Side-chain swaps in an antibody Fv directed at ribosomal protein uS19

The surface covered by the binder lay on bacterial small ribosomal subunit protein uS19 and consisted mainly of strands and neighbouring loops. All structures and binding effects reported here were computed, and none was measured.

Target sequence: MARSLKKGPFADDHLLKKVDEAIAKNSRKPIKTWSRRSTIFPQFVGLTFLVHNGKIFNEVYVTDDMVGHKLGEFSPTRTYHGHGKDKAKK

Starting Fv: VH: QVQLVQSGAEVKKPGSSVKVSCKASGYDFSDILESWVRQAPGQGLEYLGYILYIKDKTNYNEKFKGRVTITADKSTSTAYMELSSLRSEDTAVYYCAREPLTFLLDDDPFVWGQGTMVTVSS VL: DVVMTQSPLSLPVTLGQPASISCRSSQSLDLDDDHSFLNWFQQRPGQSPRRLIYKASSRDSGVPDRFSGSGSGTDFTLKISRVEAEDVGVYYCMQDLLLPLTFGQGTKLEIK

Modelled complex:
Amino acid sequence: MARSLKKGPFADDHLLKKVDEAIAKNSRKPIKTWSRRSTIFPQFVGLTFLVHNGKIFNEVYVTDDMVGHKLGEFSPTRTYHGHGKDKAKK
Amino acid sequence: QVQLVQSGAEVKKPGSSVKVSCKASGYDFSDILESWVRQAPGQGLEYLGYILYIKDKTNYNEKFKGRVTITADKSTSTAYMELSSLRSEDTAVYYCAREPLTFLLDDDPFVWGQGTMVTVSS
Amino acid sequence: DVVMTQSPLSLPVTLGQPASISCRSSQSLDLDDDHSFLNWFQQRPGQSPRRLIYKASSRDSGVPDRFSGSGSGTDFTLKISRVEAEDVGVYYCMQDLLLPLTFGQGTKLEIK
Repeated sequence: MARSLKKGPFADDHLLKKVDEAIAKNSRKPIKTWSRRSTIFPQFVGLTFLVHNGKIFNEVYVTDDMVGHKLGEFSPTRTYHGHGKDKAKK
Repeated sequence: QVQLVQSGAEVKKPGSSVKVSCKASGYDFSDILESWVRQAPGQGLEYLGYILYIKDKTNYNEKFKGRVTITADKSTSTAYMELSSLRSEDTAVYYCAREPLTFLLDDDPFVWGQGTMVTVSS
Repeated sequence: DVVMTQSPLSLPVTLGQPASISCRSSQSLDLDDDHSFLNWFQQRPGQSPRRLIYKASSRDSGVPDRFSGSGSGTDFTLKISRVEAEDVGVYYCMQDLLLPLTFGQGTKLEIK
């Protein structure tokens, strides 16, 4: 089977690079990203992201409960109507 | 309301260690960023380091590298700061503080403990 | 480390008059838009510090509106429009962009 399927966790390489740089620099600066589709990985925990929702950047502080979800789930658009599963758990 | 209550004043000899506790109350302890700051008598504020309880992530001010250790006991909602190889210039009031979890969030308070006086003298 | 420099270090003020405290950082504290990683704390005699201002200009909950913060880049100002007796204490700026967190030397405000 070729690489035509996106079955595993996905994160944009550009985002992962920004995360690595922030950790290495001891920077508390929020990480700006348009990568709504990226999976929240364990090393993201304790970092703050500014995630674009099509209009503005929303601040997202990552906790353990968010690992495995997509960044975009925590920066909804005006047309997004509350189908994020992680919000029901807390 | 989050409250931070620290252990009592200590008098120590040079070369020894001190361990100051900071108990959080009025909140679930699981997602707290806690910093430690000291203030020598008549002097300003100096950052020691922090702990992020989620992953036991710590960061220490390089000035104190090798002498400061910050730990947490989640079961008792208590953090500890230990400073080793004490010198007379380490005489100060030591504060724990709960920092806001996010940069932009309103109503996320910066809460300070009452301070713990540590006196290092022969 | 980011060096934070306050002036003046001693600020005698007459009751009811304005006060102004300057803070300079050794590098920009801006996020790249309207926000800066700059905080102001008040420490009354014998007490723990209390945050007054965050993000350079946002007043913390319960802080009187006579306190205001301004500035960007490397230059920041805390203003008290009309000083009251309860404002006596030491004021610190602090940057929270880069670790270690660093504070200004403090400005002691006194009523003359």

Residues were numbered sequentially along each chain. Binder residues carry the label VH or VL, and unlabelled residues belong to the target. Each mutant was built on and compared with the parent, meaning the best design at that point. The starting Fv could not be placed on the target with confidence.

Given VH Ile54Val + VL Leu101Gly, the mutant was expected to surpass the parent in binding. A defined complex emerged, with VH Val54 resting against target Val45 and Thr63, a reasonable setting for a small branched side chain. VL Gly101 made no persistent contact, so any effect there was presumably indirect. Neither swap could be credited separately, and both were carried forward.

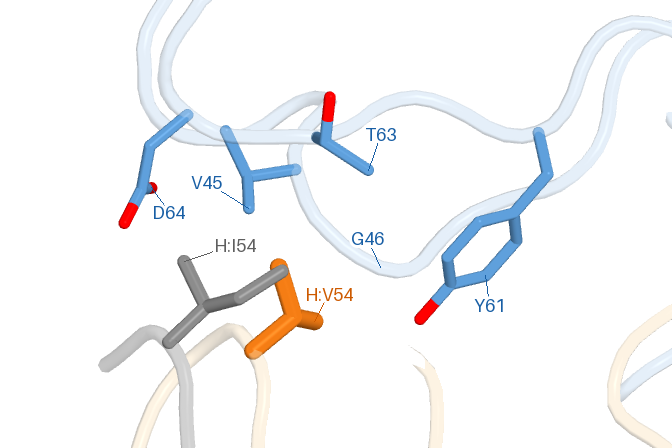
VH Ile54Val near target Val45, Tyr61 and Thr63, with the old side chain gray, the new one orange and target residues blue. Here and below, any dashes link polar atoms that lie close in one sampled model; only those that persist from model to model count as bonds in the text.

VH Leu101Met + VH Leu105Ile had essentially no effect on predicted binding. VH Met101 lay against Tyr61 as the leucine had, while VH Ile105 replaced a marginal contact with Glu59 by a main-chain hydrogen bond. Both swaps preserved hydrophobic character, which may explain their tolerance. The parent was retained.

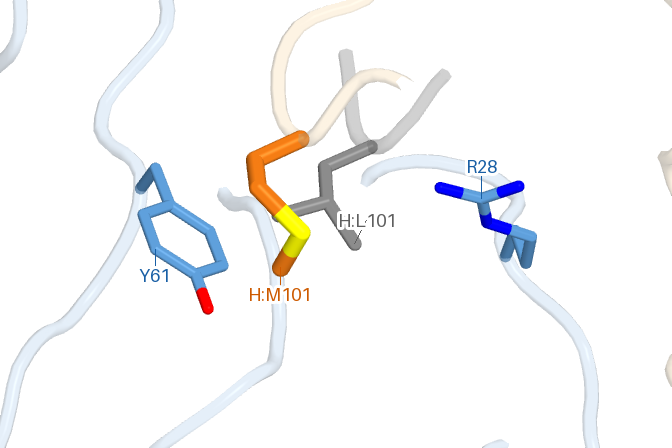
VH Leu101Met beside target Arg28 and Tyr61.

Modelling of VH Leu104His + VL Asp96Lys + VL Leu97Ile indicated greatly impaired binding, and the swaps were discarded. No reliable complex remained. In the parent, VH Leu104 had contacted Glu59, VL Asp96 had formed a salt bridge with Arg28, and VL Leu97 had bonded to the Arg28 backbone and touched Lys29. Placing a positive charge beside arginine was a plausible cause, although it was not tested alone.

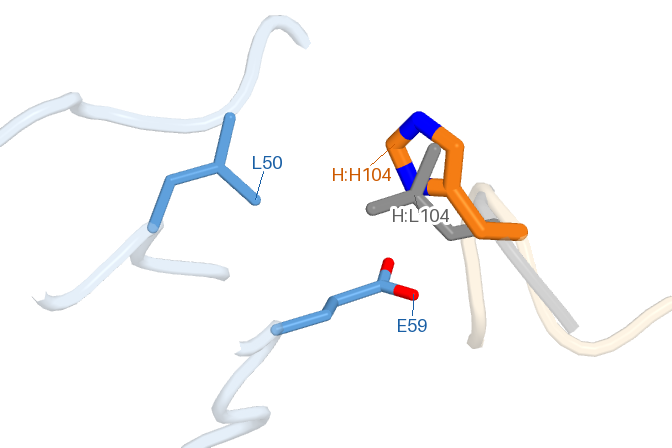
VH Leu104His overlaid on the parent's pose, with target Leu50 and Glu59.

With VH Pro100Asp + VL Asp30Tyr, the mutant was expected to fall far short of the parent, and it was not kept. Its placement became uncertain. The VH Pro100 backbone had hydrogen-bonded to Arg28, whereas VL Asp30 had only grazed Lys29. Proline restricts the main chain, so its loss may have loosened CDR-H3.

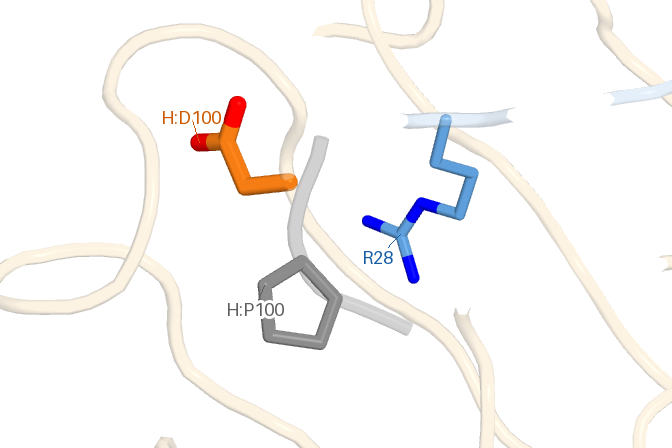
VH Pro100Asp overlaid on the parent's pose, with target Arg28.

VH Phe103Pro + VL Leu97Val left predicted binding about the same, and the parent stood. VL Val97 preserved the backbone bond to Arg28 and the contact with Lys29. VH Pro103 lay against Pro30 but lacked the earlier hydrogen bond to Glu59. VH Thr102 gained a bond to Glu59 and contacts with Thr48 and Tyr61, perhaps compensating, while VL Phe37 lost Arg28 and VL Leu98 lost Ser27.

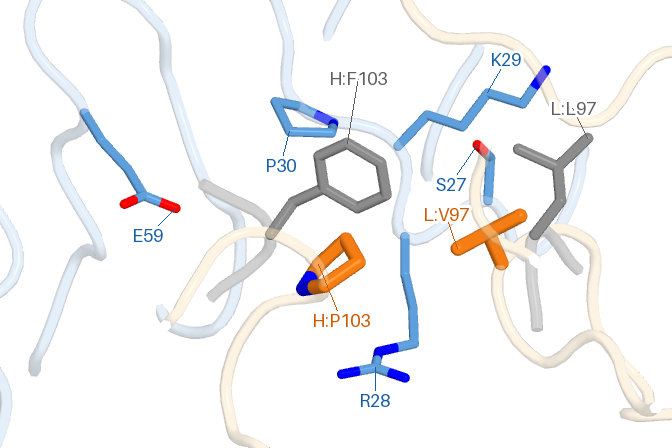
VH Phe103Pro + VL Leu97Val with target Arg28, Lys29, Pro30 and Glu59.

The computed result for VH Leu104Tyr was improved binding. Tyrosine kept both the main-chain hydrogen bond and the packing at Glu59 and additionally reached Leu50, while neighbouring VH Leu105 gained contact with Lys87. The longer aromatic side chain probably covered hydrophobic strand surface that leucine had left exposed. This mutant became the parent.

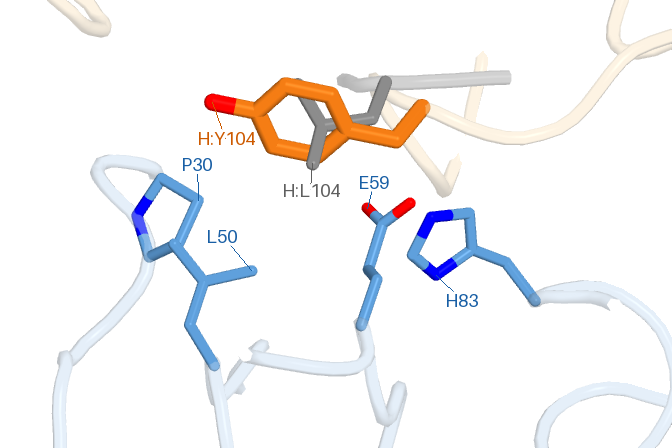
VH Leu104Tyr among target Pro30, Leu50, Glu59 and His83.

Given VL Phe37Glu, binding was expected to fall well below that of the parent, which was retained. The phenylalanine had lain against Arg28 and Lys29, and without it the Fv could not be positioned reliably. Although glutamate complements their charge, these residues also have long aliphatic stems, which an aromatic ring apparently suited better.

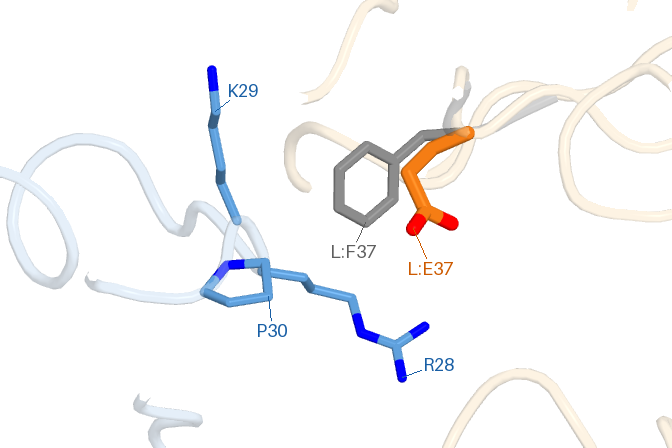
VL Phe37Glu overlaid on the parent's pose, with target Arg28, Lys29 and Pro30.

VH Asp28Tyr + VH Tyr50Phe + VL Leu99Asp sharply weakened predicted binding and was dropped. No dependable binding mode was found. VL Leu99 had shared a backbone hydrogen bond with Asn26 and rested against Arg28, VH Tyr50 had brushed Asn26, and VH Asp28 had made no lasting contact. Lost nonpolar packing beside Arg28 was one possible, unisolated cause.

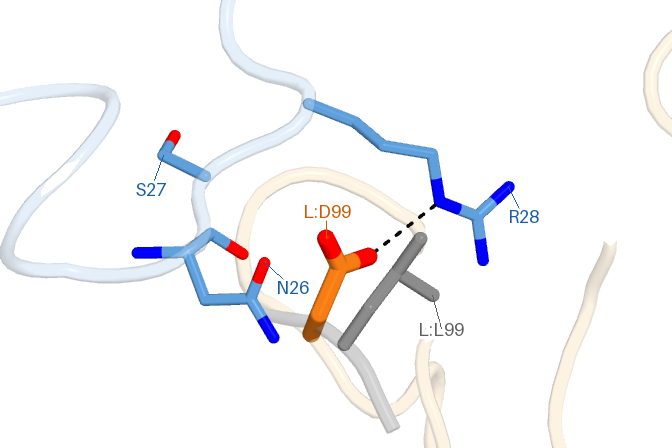
VL Leu99Asp with target Asn26, Ser27 and Arg28.

For VH Tyr104Thr, the model indicated impaired binding, so tyrosine stayed. Threonine maintained the Glu59 interactions but did not reach Leu50. The hydrogen bond from VH Lys57 to Asn26 and the contact of VH Leu105 with Lys87 also disappeared. Together with the leucine comparison, this suggested that side-chain reach mattered here.

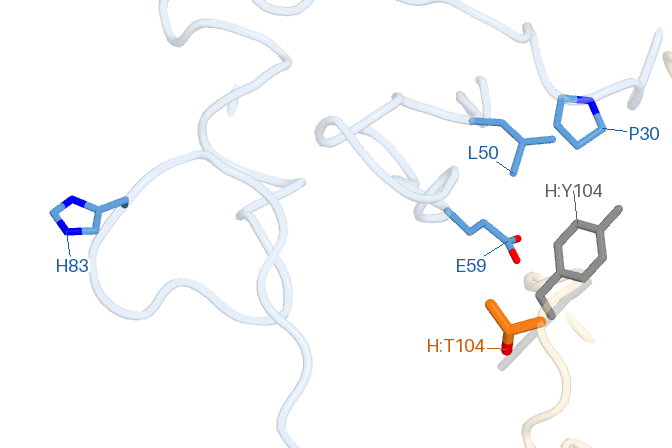
VH Tyr104Thr among target Pro30, Leu50, Glu59 and His83.

The VH Val54Asn mutant was expected roughly to equal the parent and was not adopted. Asparagine gave up the packing against Val45 and Thr63 and merely skimmed Asp64. VH Asp31 picked up Thr63, while VH Lys57 lost its bond to Asn26. The valine contacts therefore appeared replaceable.

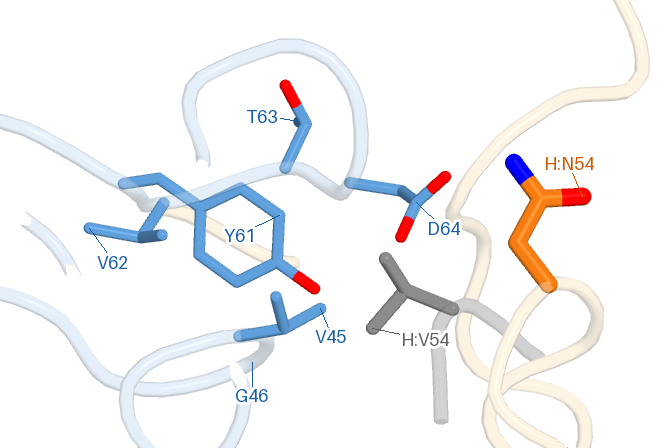
VH Val54Asn near target Val45, Thr63 and Asp64.

VH Asp28Tyr + VH Leu52Arg + VL Leu98Gly weakened modelled binding and was set aside. VH Arg52 kept the contact with Gly46 and added a hydrogen bond to its backbone, and VH Tyr28 stayed off the interface. VL Gly98, however, traded packing against Ser27 for a faint touch on Asn26. Links from VH Lys55 to Gln43, VH Lys57 to Asn26 and VH Leu105 to Lys87 were also lost, which together may have outweighed the new bond.

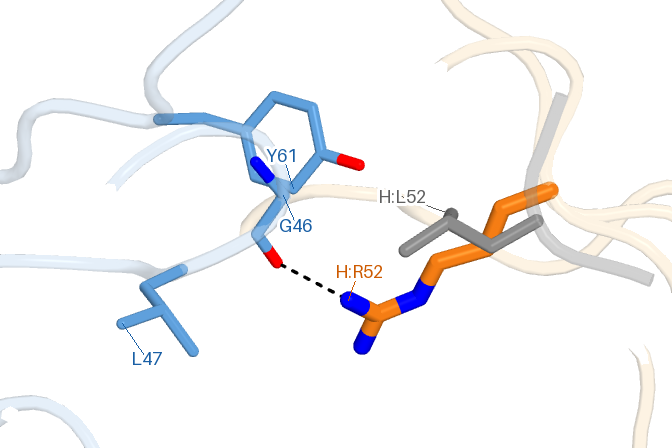
VH Leu52Arg with target Gly46, Leu47 and Tyr61.

The prediction for VH Asn59Ser + VH Leu105Val + VL Phe37Asp was severely impaired binding, and the parent was kept. The complex was no longer well defined. VH Asn59 had lightly touched Asn26, and VH Leu105 had covered His83, Gly84 and Lys87. Replacing the VL Phe37 ring beside Arg28 and Lys29 with an acid echoed the glutamate mutant and may have sufficed.

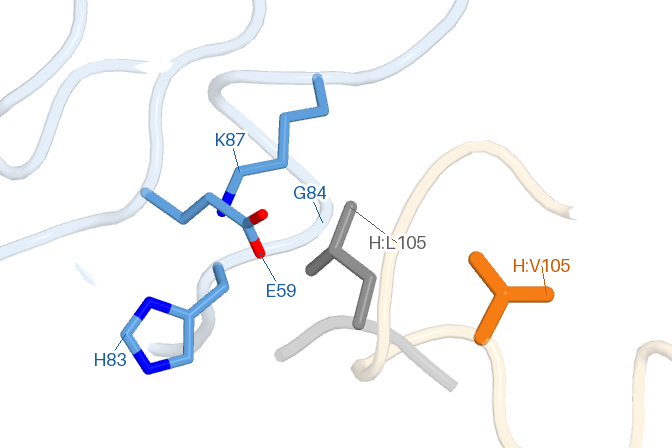
VH Leu105Val overlaid on the parent's pose, with target His83, Gly84 and Lys87.

Given VH Phe103Asp, the mutant was expected to bind far less well than the parent and was rejected. It had no trustworthy placement. Phenylalanine had lain against Arg28 and Pro30, with its backbone bonded to Glu59. Because proline had been tolerated in an earlier pair of swaps, the likelier problem was a carboxylate near nonpolar Pro30 and acidic Glu59, rather than lost aromaticity itself.

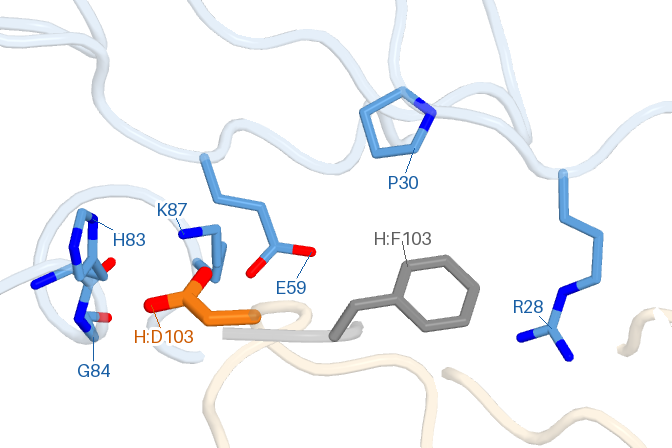
VH Phe103Asp overlaid on the parent's pose, with target Arg28, Pro30 and Glu59.

VH Asp31Pro + VH Pro100Glu + VH Thr102Val greatly weakened predicted binding and was not carried forward. The orientation of the Fv became uncertain. Previously, VH Asp31 had grazed Tyr61 and Thr63, VH Pro100 had bonded to Arg28, and VH Thr102 had contacted Glu59. Loss of the CDR-H3 proline was again suspect, but the effects could not be separated.

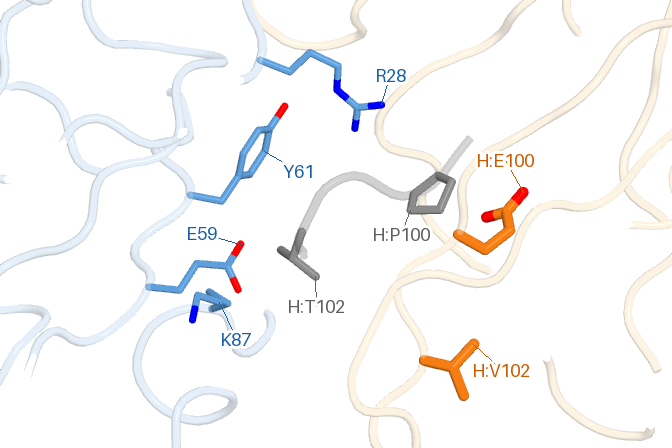
VH Pro100Glu + VH Thr102Val overlaid on the parent's pose, with target Arg28, Glu59 and Tyr61.

Modelling of VH Pro100Tyr + VH Leu105Trp + VL Phe37Asp gave much poorer binding, leaving the parent in place. No credible complex was obtained. The swaps removed both the proline and the phenylalanine that had met Arg28 and put a bulky indole where leucine had met His83, Gly84 and Lys87. With those accompanying changes, tryptophan itself could not be judged.

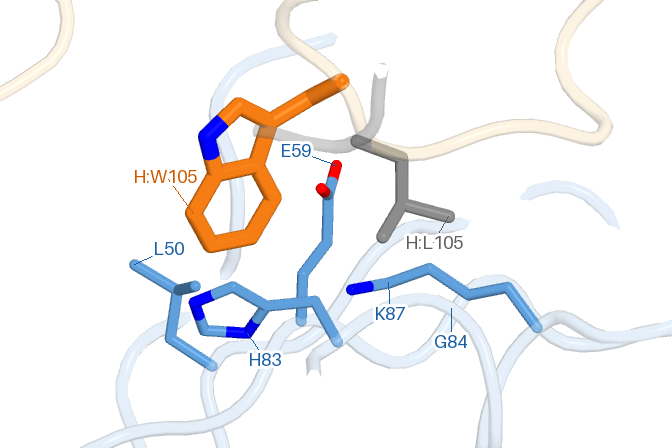
VH Leu105Trp overlaid on the parent's pose, with target His83, Gly84 and Lys87.

With VH Lys55Asn + VH Glu99Gln + VH Leu101Met, the mutant was expected to surpass the parent by a wide margin, and all three swaps were adopted. VH Asn55 touched Val45 and hydrogen-bonded to its backbone, replacing the lysine's bond to the Gln43 backbone. VH Gln99 exchanged a salt bridge with Arg28 for packing, and VH Met101 spanned Arg28 as well as Tyr61. VH Val54 and VH Thr102 also gained Tyr61, and VH Asn59 settled against Asn26, although VL Leu99 lost Arg28.

Closer packing may have outweighed the lost charge pair, particularly as VL Asp96 still supplied a counter-charge for Arg28. The methionine had earlier appeared in a neutral mutant, and no single swap could be assigned the gain.

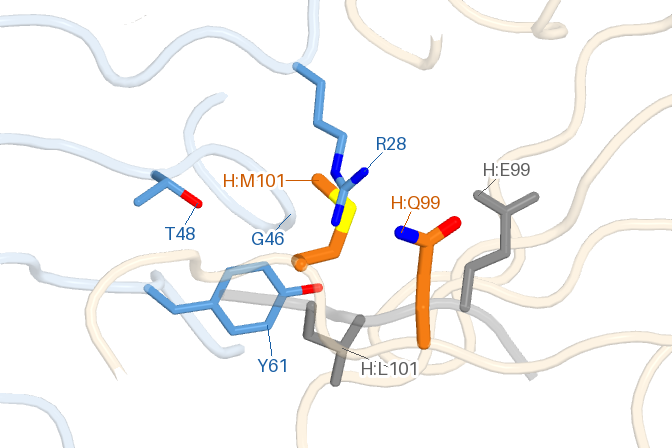
VH Glu99Gln + VH Leu101Met with target Arg28, Gly46, Thr48 and Tyr61.

VH Leu33Gln + VH Thr102Arg strongly weakened computed binding and was discarded. VH Arg102 formed a salt bridge with Glu59 in place of the threonine's packing against Glu59 and Tyr61, while VH Gln33 lost the leucine's contact with Arg28. The Fv shifted, bringing VH Phe103 against Glu59 but separating VH Tyr50 and VH Asn59 from Asn26. The new charge pair apparently did not compensate.

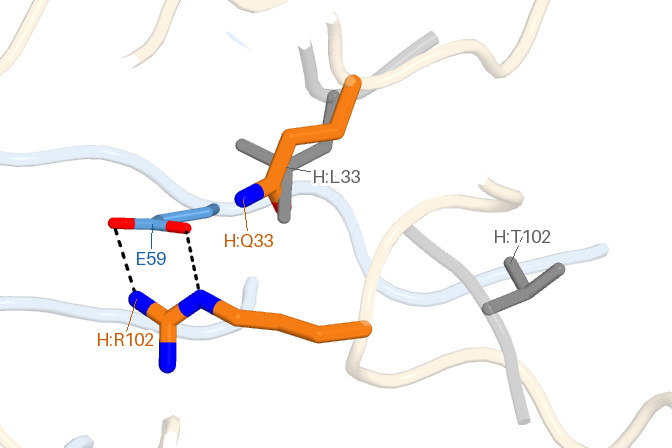
VH Leu33Gln + VH Thr102Arg with target Glu59, the parent overlaid on the mutant's pose.

For VL Pro100Leu, the model indicated greatly impaired binding, and proline was retained. The mutant could not be confidently placed, yet the proline had made no stable target contact, so contacts did not explain the result. It may have shaped the CDR-L3 backbone that met Asn26 and Arg28.

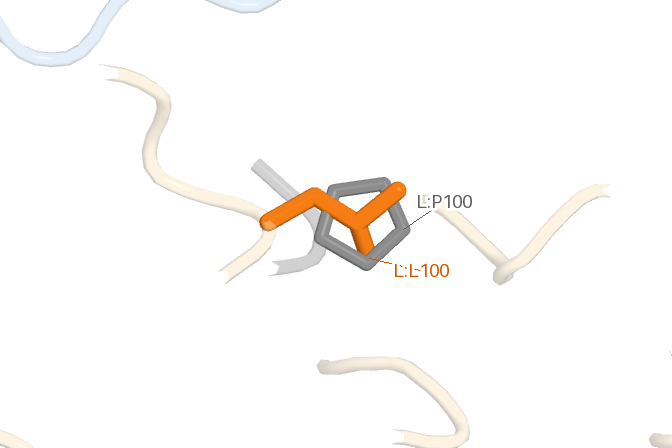
VL Pro100Leu overlaid on the parent's pose, with no target residue near enough to draw.

The best design overall carried VH Ile54Val + VH Lys55Asn + VH Glu99Gln + VH Leu101Met + VH Leu104Tyr + VL Leu101Gly. It had a confidently modelled interface and was predicted to bind far better than the starting Fv.

Final Fv: VH: QVQLVQSGAEVKKPGSSVKVSCKASGYDFSDILESWVRQAPGQGLEYLGYILYVNDKTNYNEKFKGRVTITADKSTSTAYMELSSLRSEDTAVYYCARQPMTFYLDDDPFVWGQGTMVTVSS VL: DVVMTQSPLSLPVTLGQPASISCRSSQSLDLDDDHSFLNWFQQRPGQSPRRLIYKASSRDSGVPDRFSGSGSGTDFTLKISRVEAEDVGVYYCMQDLLLPGTFGQGTKLEIK

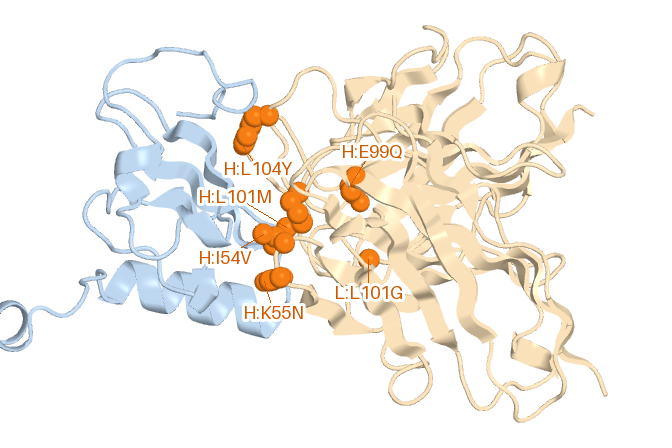
The final complex, with the target pale blue, the binder pale orange and side chains differing from the start as orange spheres.

Overall, the predictions favoured a binder that surrounded target Arg28 with uncharged packing from VH Leu33, VH Gln99, VH Met101, VH Phe103 and VL Phe37, plus a salt bridge from VL Asp96. Main-chain hydrogen bonds from VH Pro100, VL Leu97 and VL Leu99 held the same target loop. Along the strands, they favoured a long aromatic residue at VH 104 to reach Leu50, CDR-H3 backbone bonds to Glu59, and packing around Tyr61 from VH Met101 and VH Thr102. Nearby, a short amide at VH 55 bonded to Val45, and VH 54 accepted either valine or asparagine.

The predictions disfavoured acids at VL 37 and VH 103, despite the basic residues nearby, as well as a short side chain at VH 104 and leucine in place of VL Pro100. Replacing VH Pro100 or reversing the charge of VL Asp96 also appeared risky, although these were tested only in combinations. An added hydrogen bond or salt bridge did not improve predicted binding when the surrounding packing was lost.